# Substitutions in a minibinder for a sigma subunit

The target is RNA polymerase subunit sigma from Paenibacillus, possibly a single domain of it.

Target sequence: MGSVKIDIHEKDRKYTQTYALNTPKGVARLLRDRYRIAERRFKGDTAASDILIDLSSAIESAGLTQRQAEALALVHGKWQLTHQEAAKVMGVGRRSVTQFVNEVYGKLAAIYKRWNYGEIIVEYTETEGERDIER

Starting binder: MTEEERLKVLEEILKDDKDFQPAKEFIREILKSGVGMSLATILFHLGFGDLEELKKAYEKYKKENQ

A model of the two together, with the target as the first chain:
Amino acid sequence: MGSVKIDIHEKDRKYTQTYALNTPKGVARLLRDRYRIAERRFKGDTAASDILIDLSSAIESAGLTQRQAEALALVHGKWQLTHQEAAKVMGVGRRSVTQFVNEVYGKLAAIYKRWNYGEIIVEYTETEGERDIER
Amino acid sequence: MTEEERLKVLEEILKDDKDFQPAKEFIREILKSGVGMSLATILFHLGFGDLEELKKAYEKYKKENQ
């Protein structure tokens, strides 16, 4: 007798992301997730710092053109504009922005290849506000 | 498009972004200063660095422009 309220809380989940940095696709994924990796530095994760330092060094070594660097900053910098938004700022077509960032991914992947970088694996924790009761 | 026109577009896109608001006046100052720092260079330092890195770059451009 009486009612039972079932309250399922699965707040902390772990999952992994793999970044094959010697490929353009893996570089694009790392750049997309850069902000999440940056947050881990405040938890004392020295590997996260090393990843970001190496990314900065790769960007400095890549020989990006001015348009490539601008597209990189707009799309993958702190504000993460869409390609359409970046195109408006740059005064170019959306497809040109897509071409510029794809060229960036290729140039960075070439740097990582030269460094003998392979895959890196980052484990993330989902926290707070996530209710995943049914799968 | 002029650099100021590009900045206005960026301002509209980021009008509600709290981190952009203090930066936009500094960006405008740099563009008006005549030190030859393009919006592309400004956005690179700010997007992959921070406001302090942008300040350092600006000081370097000012020295080289003397």
């Amino acid at each position: 007798m009486g009612s039972v309220k079932i309250d399922i809380h699965e707040k902390d989940r772990k999952y992994t992301q793999t970044y094959a940095l010697n490929t353009p696709k893996g570089v694009a994924r790392l750049l997309r997730d850069r902000y999440r990796i940056a947050e881990r530095r405040f938890k004392g994760d020295t590997a996260a710092s090393d990843i970001l330092i190496d990314l900065s060094s790769a960007i400095e070594s890549a020989g990006l053109t001015q348009r490539q660097a601008e597209a990189l900053a707009l799309v993958h910098g702190k504000w993460q504009l869409t390609h359409q938004e970046a195109a408006k700022v740059m005064g170019v077509g959306r497809r040109s922005v897509t071409q510029f960032v794809n060229e960036v991914y290729g140039k960075l992947a070439a740097i990582y290849k030269r460094w003998n970088y392979g895959e890196i694996i980052v484990e993330y924790t989902e926290t707070e506000g996530e209710r995943d009761i049914e799968r | 498009m002029t650099e100021e026109e590009r900045l206005k577009v960026l301002e509209e896109i980021l009008k509600d972004d709290k981190d952009f608001q203090p930066a936009k006046e500094f960006i405008r100052e740099i563009l008006k200063s005549g030190v030859g720092m393009s919006l592309a260079t400004i956005l690179f330092h700010l997007g992959f660095g921070d406001l302090e890195e942008l300040k350092k770059a600006y000081e370097k451009y000012k020295k080289e422009n003397q």

All structures and binding effects here are computed, not measured, and could be mistaken.

## 1. Position 19

Is the effect of D to F at binder position 19 on affinity positive, negative, or null?

Prediction: Strongly negative. Binder D19 only grazes target W79, yet the mutant cannot be placed reliably on the target. Losing an acid near target K78 may matter, but no contacts confirm it.

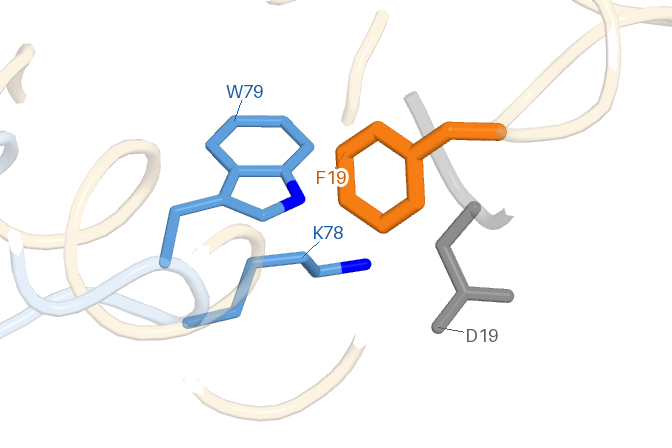
D to F at position 19, laid onto the earlier pose near target K78 and W79, with the old side chain gray, the new orange and target residues blue. Here and below, any dashes link polar atoms that lie close in one sampled model; only those that persist from model to model count as bonds in the text.

## 2. Positions 6, 9 and 13

Do R to Y at position 6, V to I at 9 and I to N at 13 compromise binding?

Prediction: Yes, severely. The binder's salt bridge from R6 to target E70 disappears, I9 keeps only a faint touch on target V89, and position 13 shifts from target E85 to V89. Any of these could contribute.

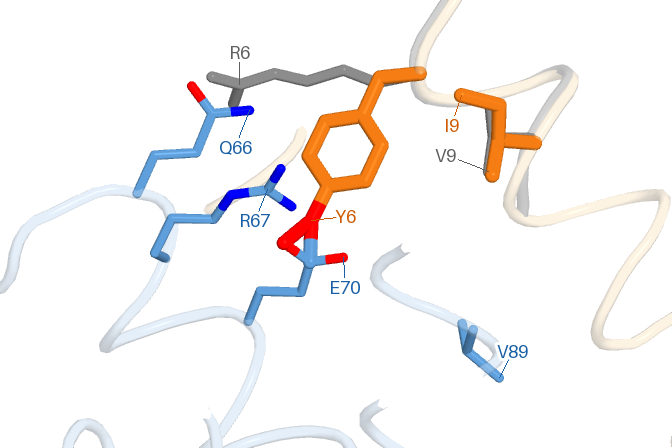
R to Y at 6 and V to I at 9 near target E70 and V89, with the old binder laid onto the new pose.

## 3. Positions 40, 46 and 48

How would you rate A to L at position 40, L to N at 46 and F to Y at 48?

Prediction: Harmful, most likely. Binder L40 still meets target E70, but N46 lets go of target W79. Binder F48 nestles among target L31, R34, I59, L72, H76 and G77, whereas Y48 keeps only R34. The added polar groups may suit these greasy surfaces poorly.

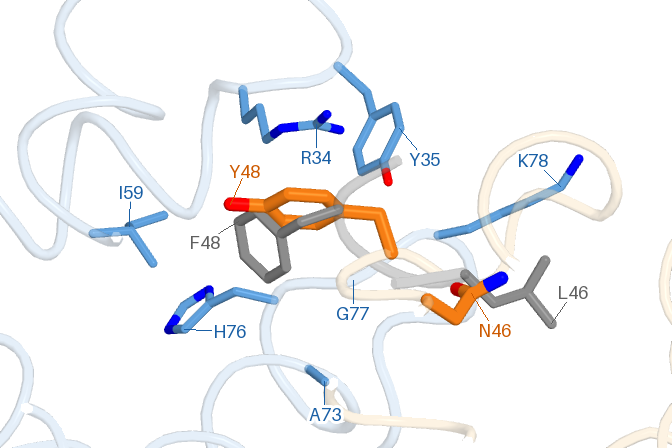
F to Y at 48 and L to N at 46, with target R34, I59 and K78.

## 4. Position 6

Does R to L at position 6 raise affinity, lower it, or leave it alone?

Prediction: It lowers it sharply. Binder L6 rests against target V89 and escapes the like charge of target R67, but gives up the salt bridge to E70. That pairing seems to outweigh the repulsion.

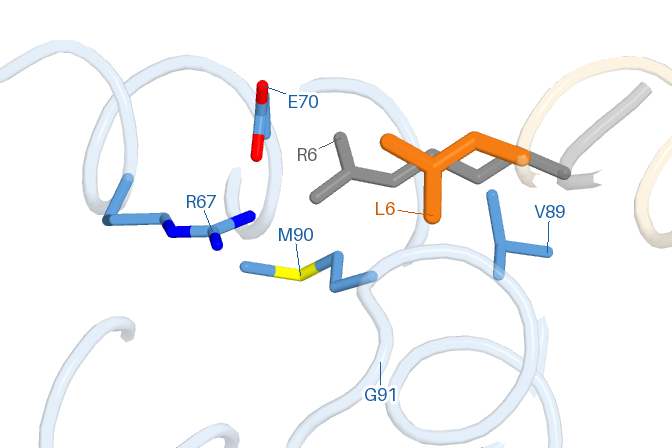
R to L at 6, with target R67, E70 and V89.

## 5. Position 6

Can you tell me if R to P at position 6 compromises binding?

Prediction: Yes, binding is compromised. Again the binder trades its bridge to target E70 for contact with V89. The contacts do not explain why proline costs less than leucine.

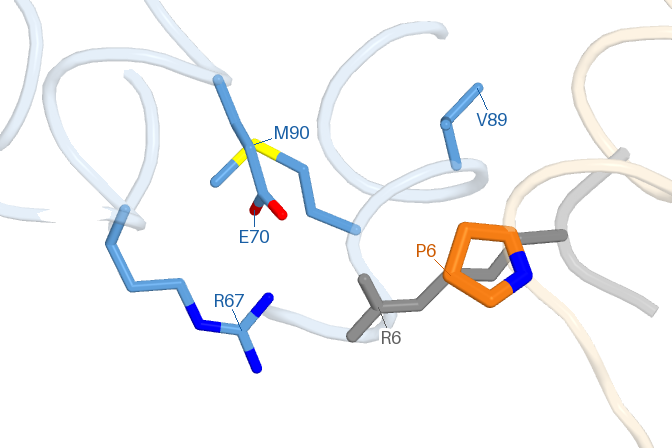
R to P at 6, with target R67, E70 and V89.

## 6. Positions 6, 17 and 48

How do you rate R to I at position 6, D to L at 17 and F to I at 48?

Prediction: Very harmful, most likely. No dependable pose emerges. The mutant removes the binder's bridge to target E70, its D17 hydrogen bond to target W79 and its well-packed ring at 48, so the blame cannot be divided.

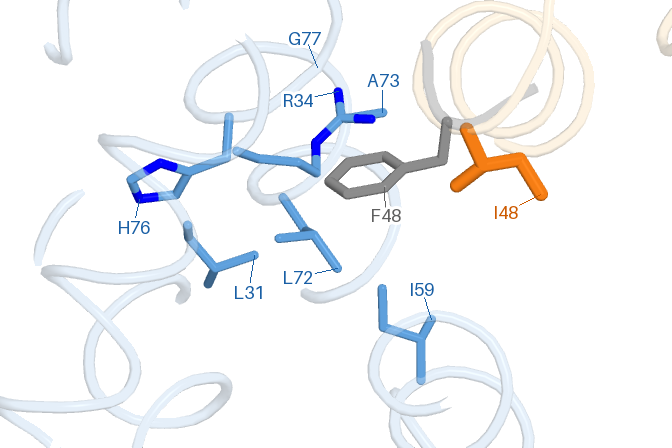
F to I at 48, laid onto the earlier pose among target R34, I59 and L72.

## 7. Position 19

Is the effect of D to E at position 19 positive, negative, or null?

Prediction: Positive, and this mutant becomes the current lead. The longer acid brushes target K78 instead of W79, plausibly bringing opposite charges closer. Binder L46 and G49 gain backbone hydrogen bonds to K78, while D17 loses its bond to W79. The same backbone bonds appear in mutant 4, so they alone cannot explain the gain.

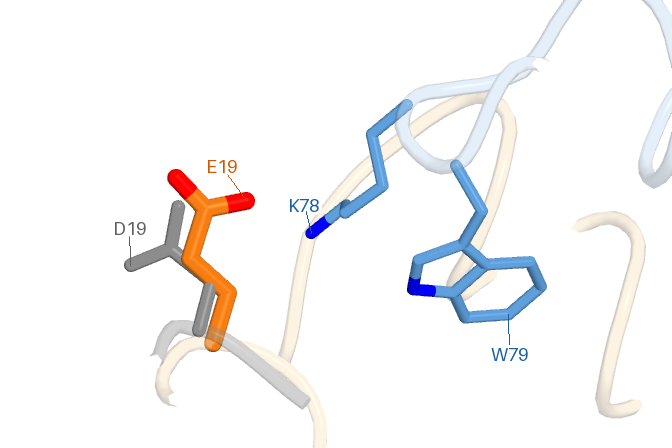
D to E at 19, with target K78 and W79.

## 8. Position 47

Does G to A at position 47 compromise binding?

Prediction: It doesn't; it strengthens it, and A47 joins E19 in the current lead. The binder keeps its backbone hydrogen bond to target K78, and the added methyl touches target A73 and W79. It probably fills a small gap, and alanine also favors a helix more than glycine does.

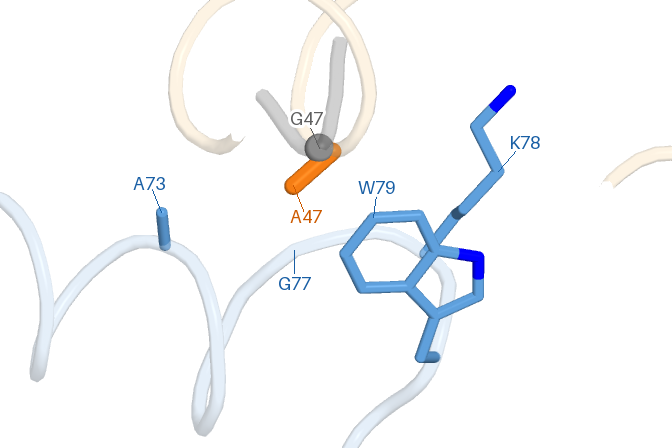
G to A at 47, with target A73, K78 and W79.

## 9. Position 47

What rating would you give A to D at position 47?

Prediction: Very harmful, most likely. Binder D47 forms a salt bridge with target R34, but loses the packing on A73 and W79 and the backbone bond to K78. A charge seems a poor exchange for that snug fit.

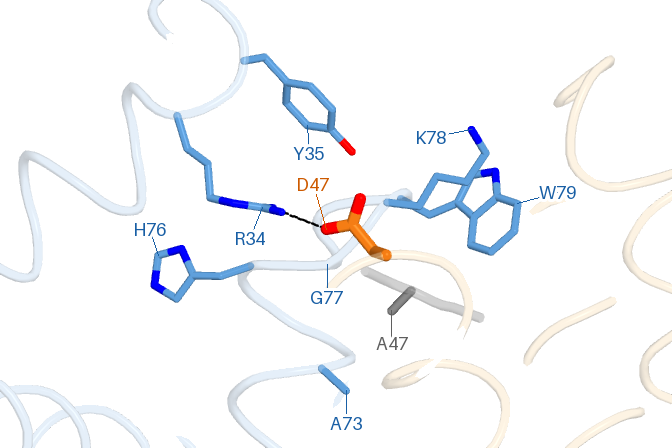
A to D at 47, with target R34, A73, K78 and W79.

## 10. Positions 20, 43 and 51

Is the joint effect of F to I at position 20, L to I at 43 and L to I at 51 positive, negative, or null?

Prediction: Positive, and all three enter the current lead. Binder I20 retains contact with target W79, I43 moves from W79 to target E70 and L74, and position 51 makes no lasting contact either way. A better fit at 43 is plausible, but no mutant isolates it.

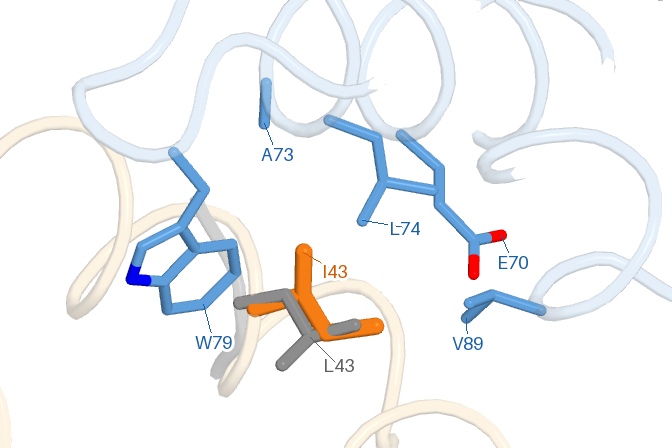
L to I at 43, with target E70, L74 and W79.

## 11. Position 10

Would you say L to Y at position 10 compromises binding?

Prediction: Yes, badly. Binder L10 lies against target W79 and V89. Tyrosine keeps V89, reaches L74 and hydrogen-bonds to E70, but leaves W79. The larger ring probably fits this nonpolar space less well.

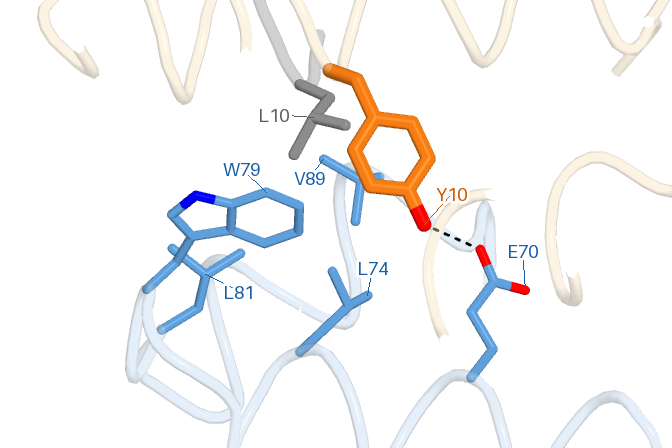
L to Y at 10, with target E70, L74, W79 and V89.

## 12. Position 47

How does A to M at position 47 rate?

Prediction: Very harmful, most likely. Binder M47 reaches target R34, L72, H76 and G77, largely the patch that binder F48 uses. Both 46 and 47 lose their hold on target K78 and W79, suggesting that the bulk displaces this end of the helix.

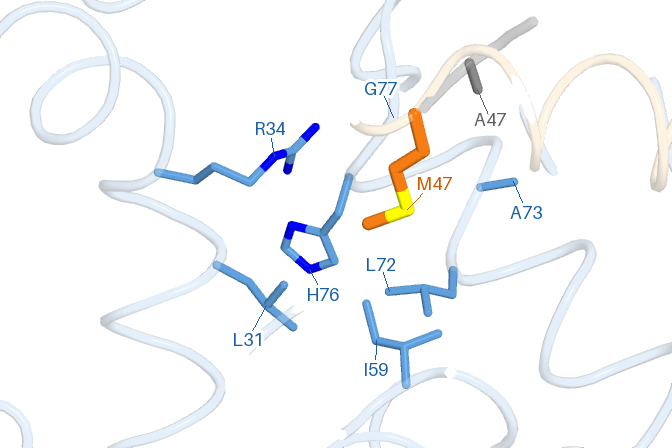
A to M at 47, with target R34, L72, H76 and G77.

## 13. Positions 14, 20 and 47

Do L to K at position 14, I to Y at 20 and A to V at 47 raise affinity, lower it, or neither?

Prediction: They lower it greatly, leaving no trustworthy pose. All three original binder residues touch target W79. Added charge or bulk around that ring could be responsible, but this mutant cannot separate them.

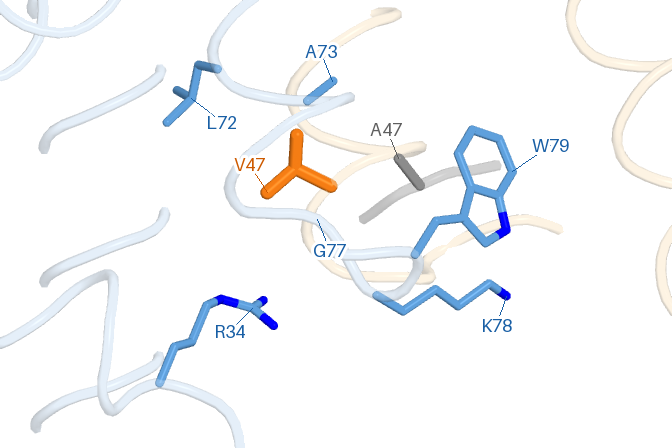
A to V at 47, laid onto the earlier pose near target A73, K78 and W79.

## 14. Position 10

Does L to I at position 10 compromise binding?

Prediction: Yes, severely. Binder I10 keeps target V89 but, like tyrosine, misses W79. Isoleucine matches leucine in size and branches closer to the backbone, so shape appears to matter here.

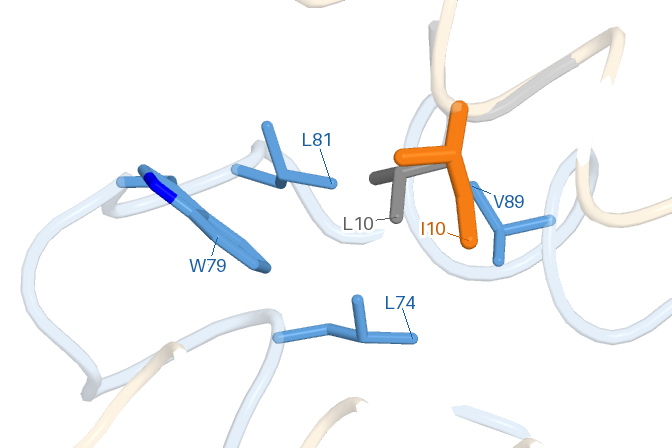
L to I at 10, with target W79 and V89.

## 15. Positions 1, 14 and 46

How would you rate M to V at position 1, L to M at 14 and L to F at 46?

Prediction: Harmful, most likely. Binder V1 loses methionine's contact with target G91, while M14 and F46 both stay on target W79 and the backbone bond from 46 to K78 survives. The contacts offer no clear cause.

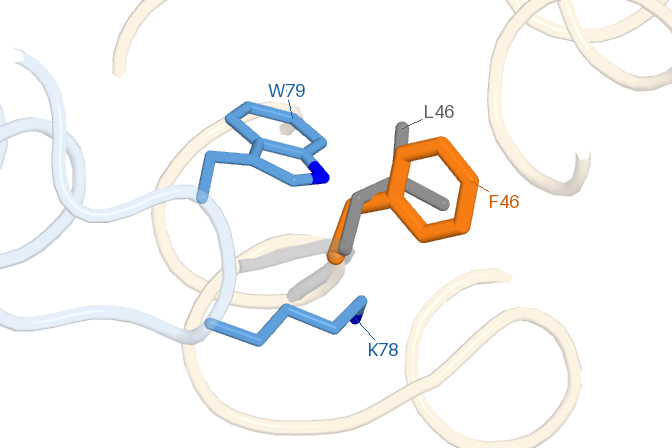
L to F at 46, with target K78 and W79.

## 16. Position 48

Is the effect of F to K at position 48 positive, negative, or null?

Prediction: Negative. In the current lead, binder F48 sits against target R34, L72, A73 and G77. Lysine abandons that packing and puts a positive charge beside R34, and both changes probably hurt.

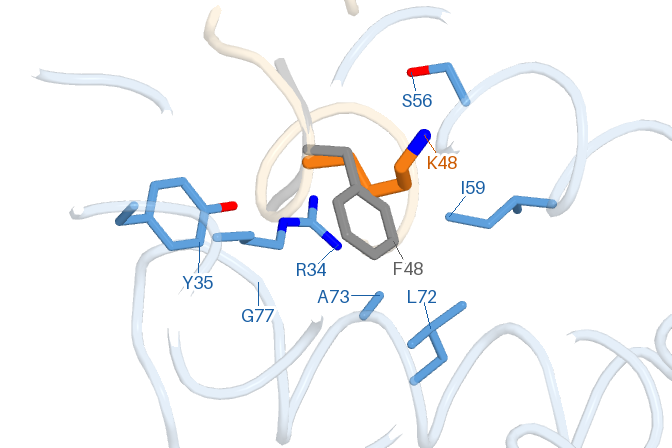
F to K at 48, with target R34, L72, A73 and G77.

## 17. Position 47

Can you tell me if A to V at position 47, by itself, compromises binding?

Prediction: Yes, severely. Binder V47 touches target A73 and G77 but loses W79 and the backbone bond to K78. Binder E19 also loses the salt bridge it makes to K78 in the current lead. Even valine seems too large, which could suffice to explain mutant 13.

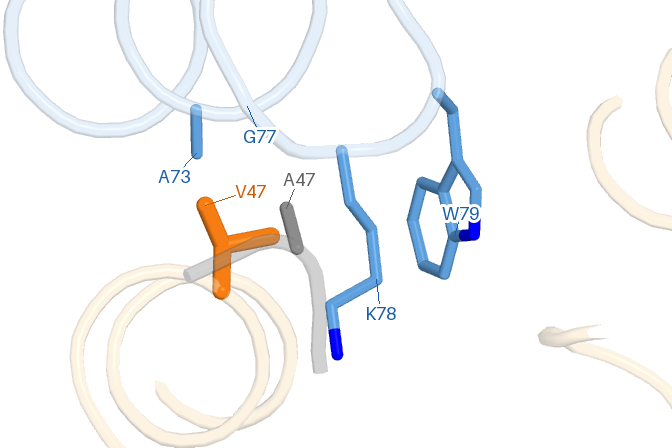
A to V at 47, with target A73, G77, K78 and W79.

## 18. Position 13

What rating does I to V at position 13 deserve?

Prediction: Neutral, most likely, so the current lead keeps isoleucine. Binder V13 still meets target L81 and E85, suggesting that the extra carbon is dispensable, although binder L10 slips off target W79.

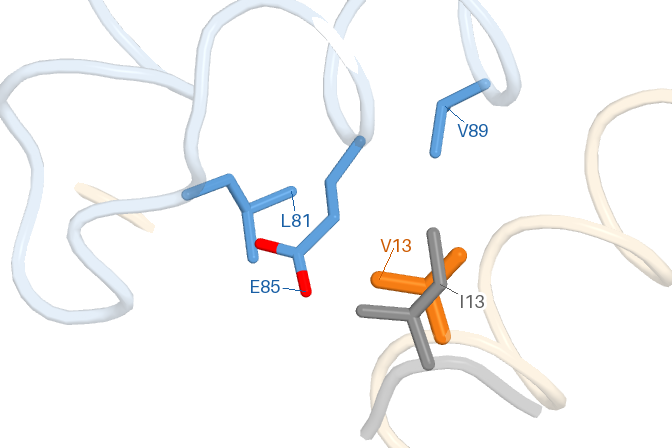
I to V at 13, with target L81 and E85.

## What this target wants

The best design is mutant 10, predicted to bind far better than the starting binder. It carries D to E at 19, F to I at 20, L to I at 43, G to A at 47 and L to I at 51.

Final binder: MTEEERLKVLEEILKDDKEIQPAKEFIREILKSGVGMSLATIIFHLAFGDIEELKKAYEKYKKENQ

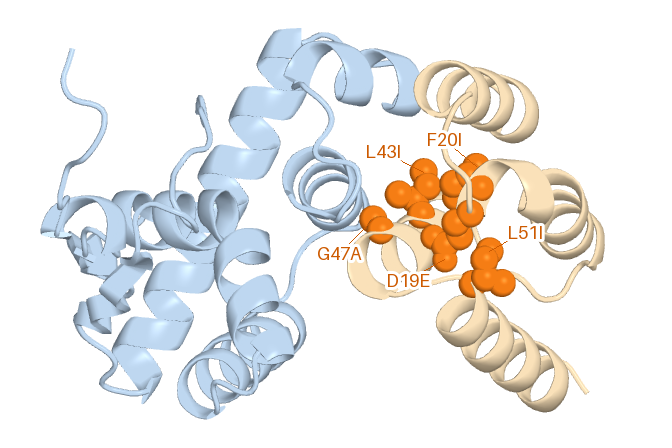
The final complex, with the target pale blue, the binder pale orange and side chains that differ from the start as orange spheres.

The predictions favor a nonpolar cluster around target W79, built from binder L10, L14, I20, L46 and A47. Position 10 prefers leucine to isoleucine or tyrosine, while position 13, farther along helix 1, tolerates valine. Position 47 wants alanine, which appears small enough to let the backbone of binder 46, 47 and 49 hydrogen-bond to target K78.

On helix 3, binder I43 covers target E70 and L74, and F44 covers target I59, A69 and A73. Position 48 favors phenylalanine against target R34 and L72. Two charge pairs complete the predicted interface: binder R6 with target E70, and binder E19 with target K78.

The predictions argue against removing either charge, going beyond alanine at 47, or placing a positive side chain beside target R34. They also warn that a new hydrogen bond or salt bridge may not repay the close packing it displaces.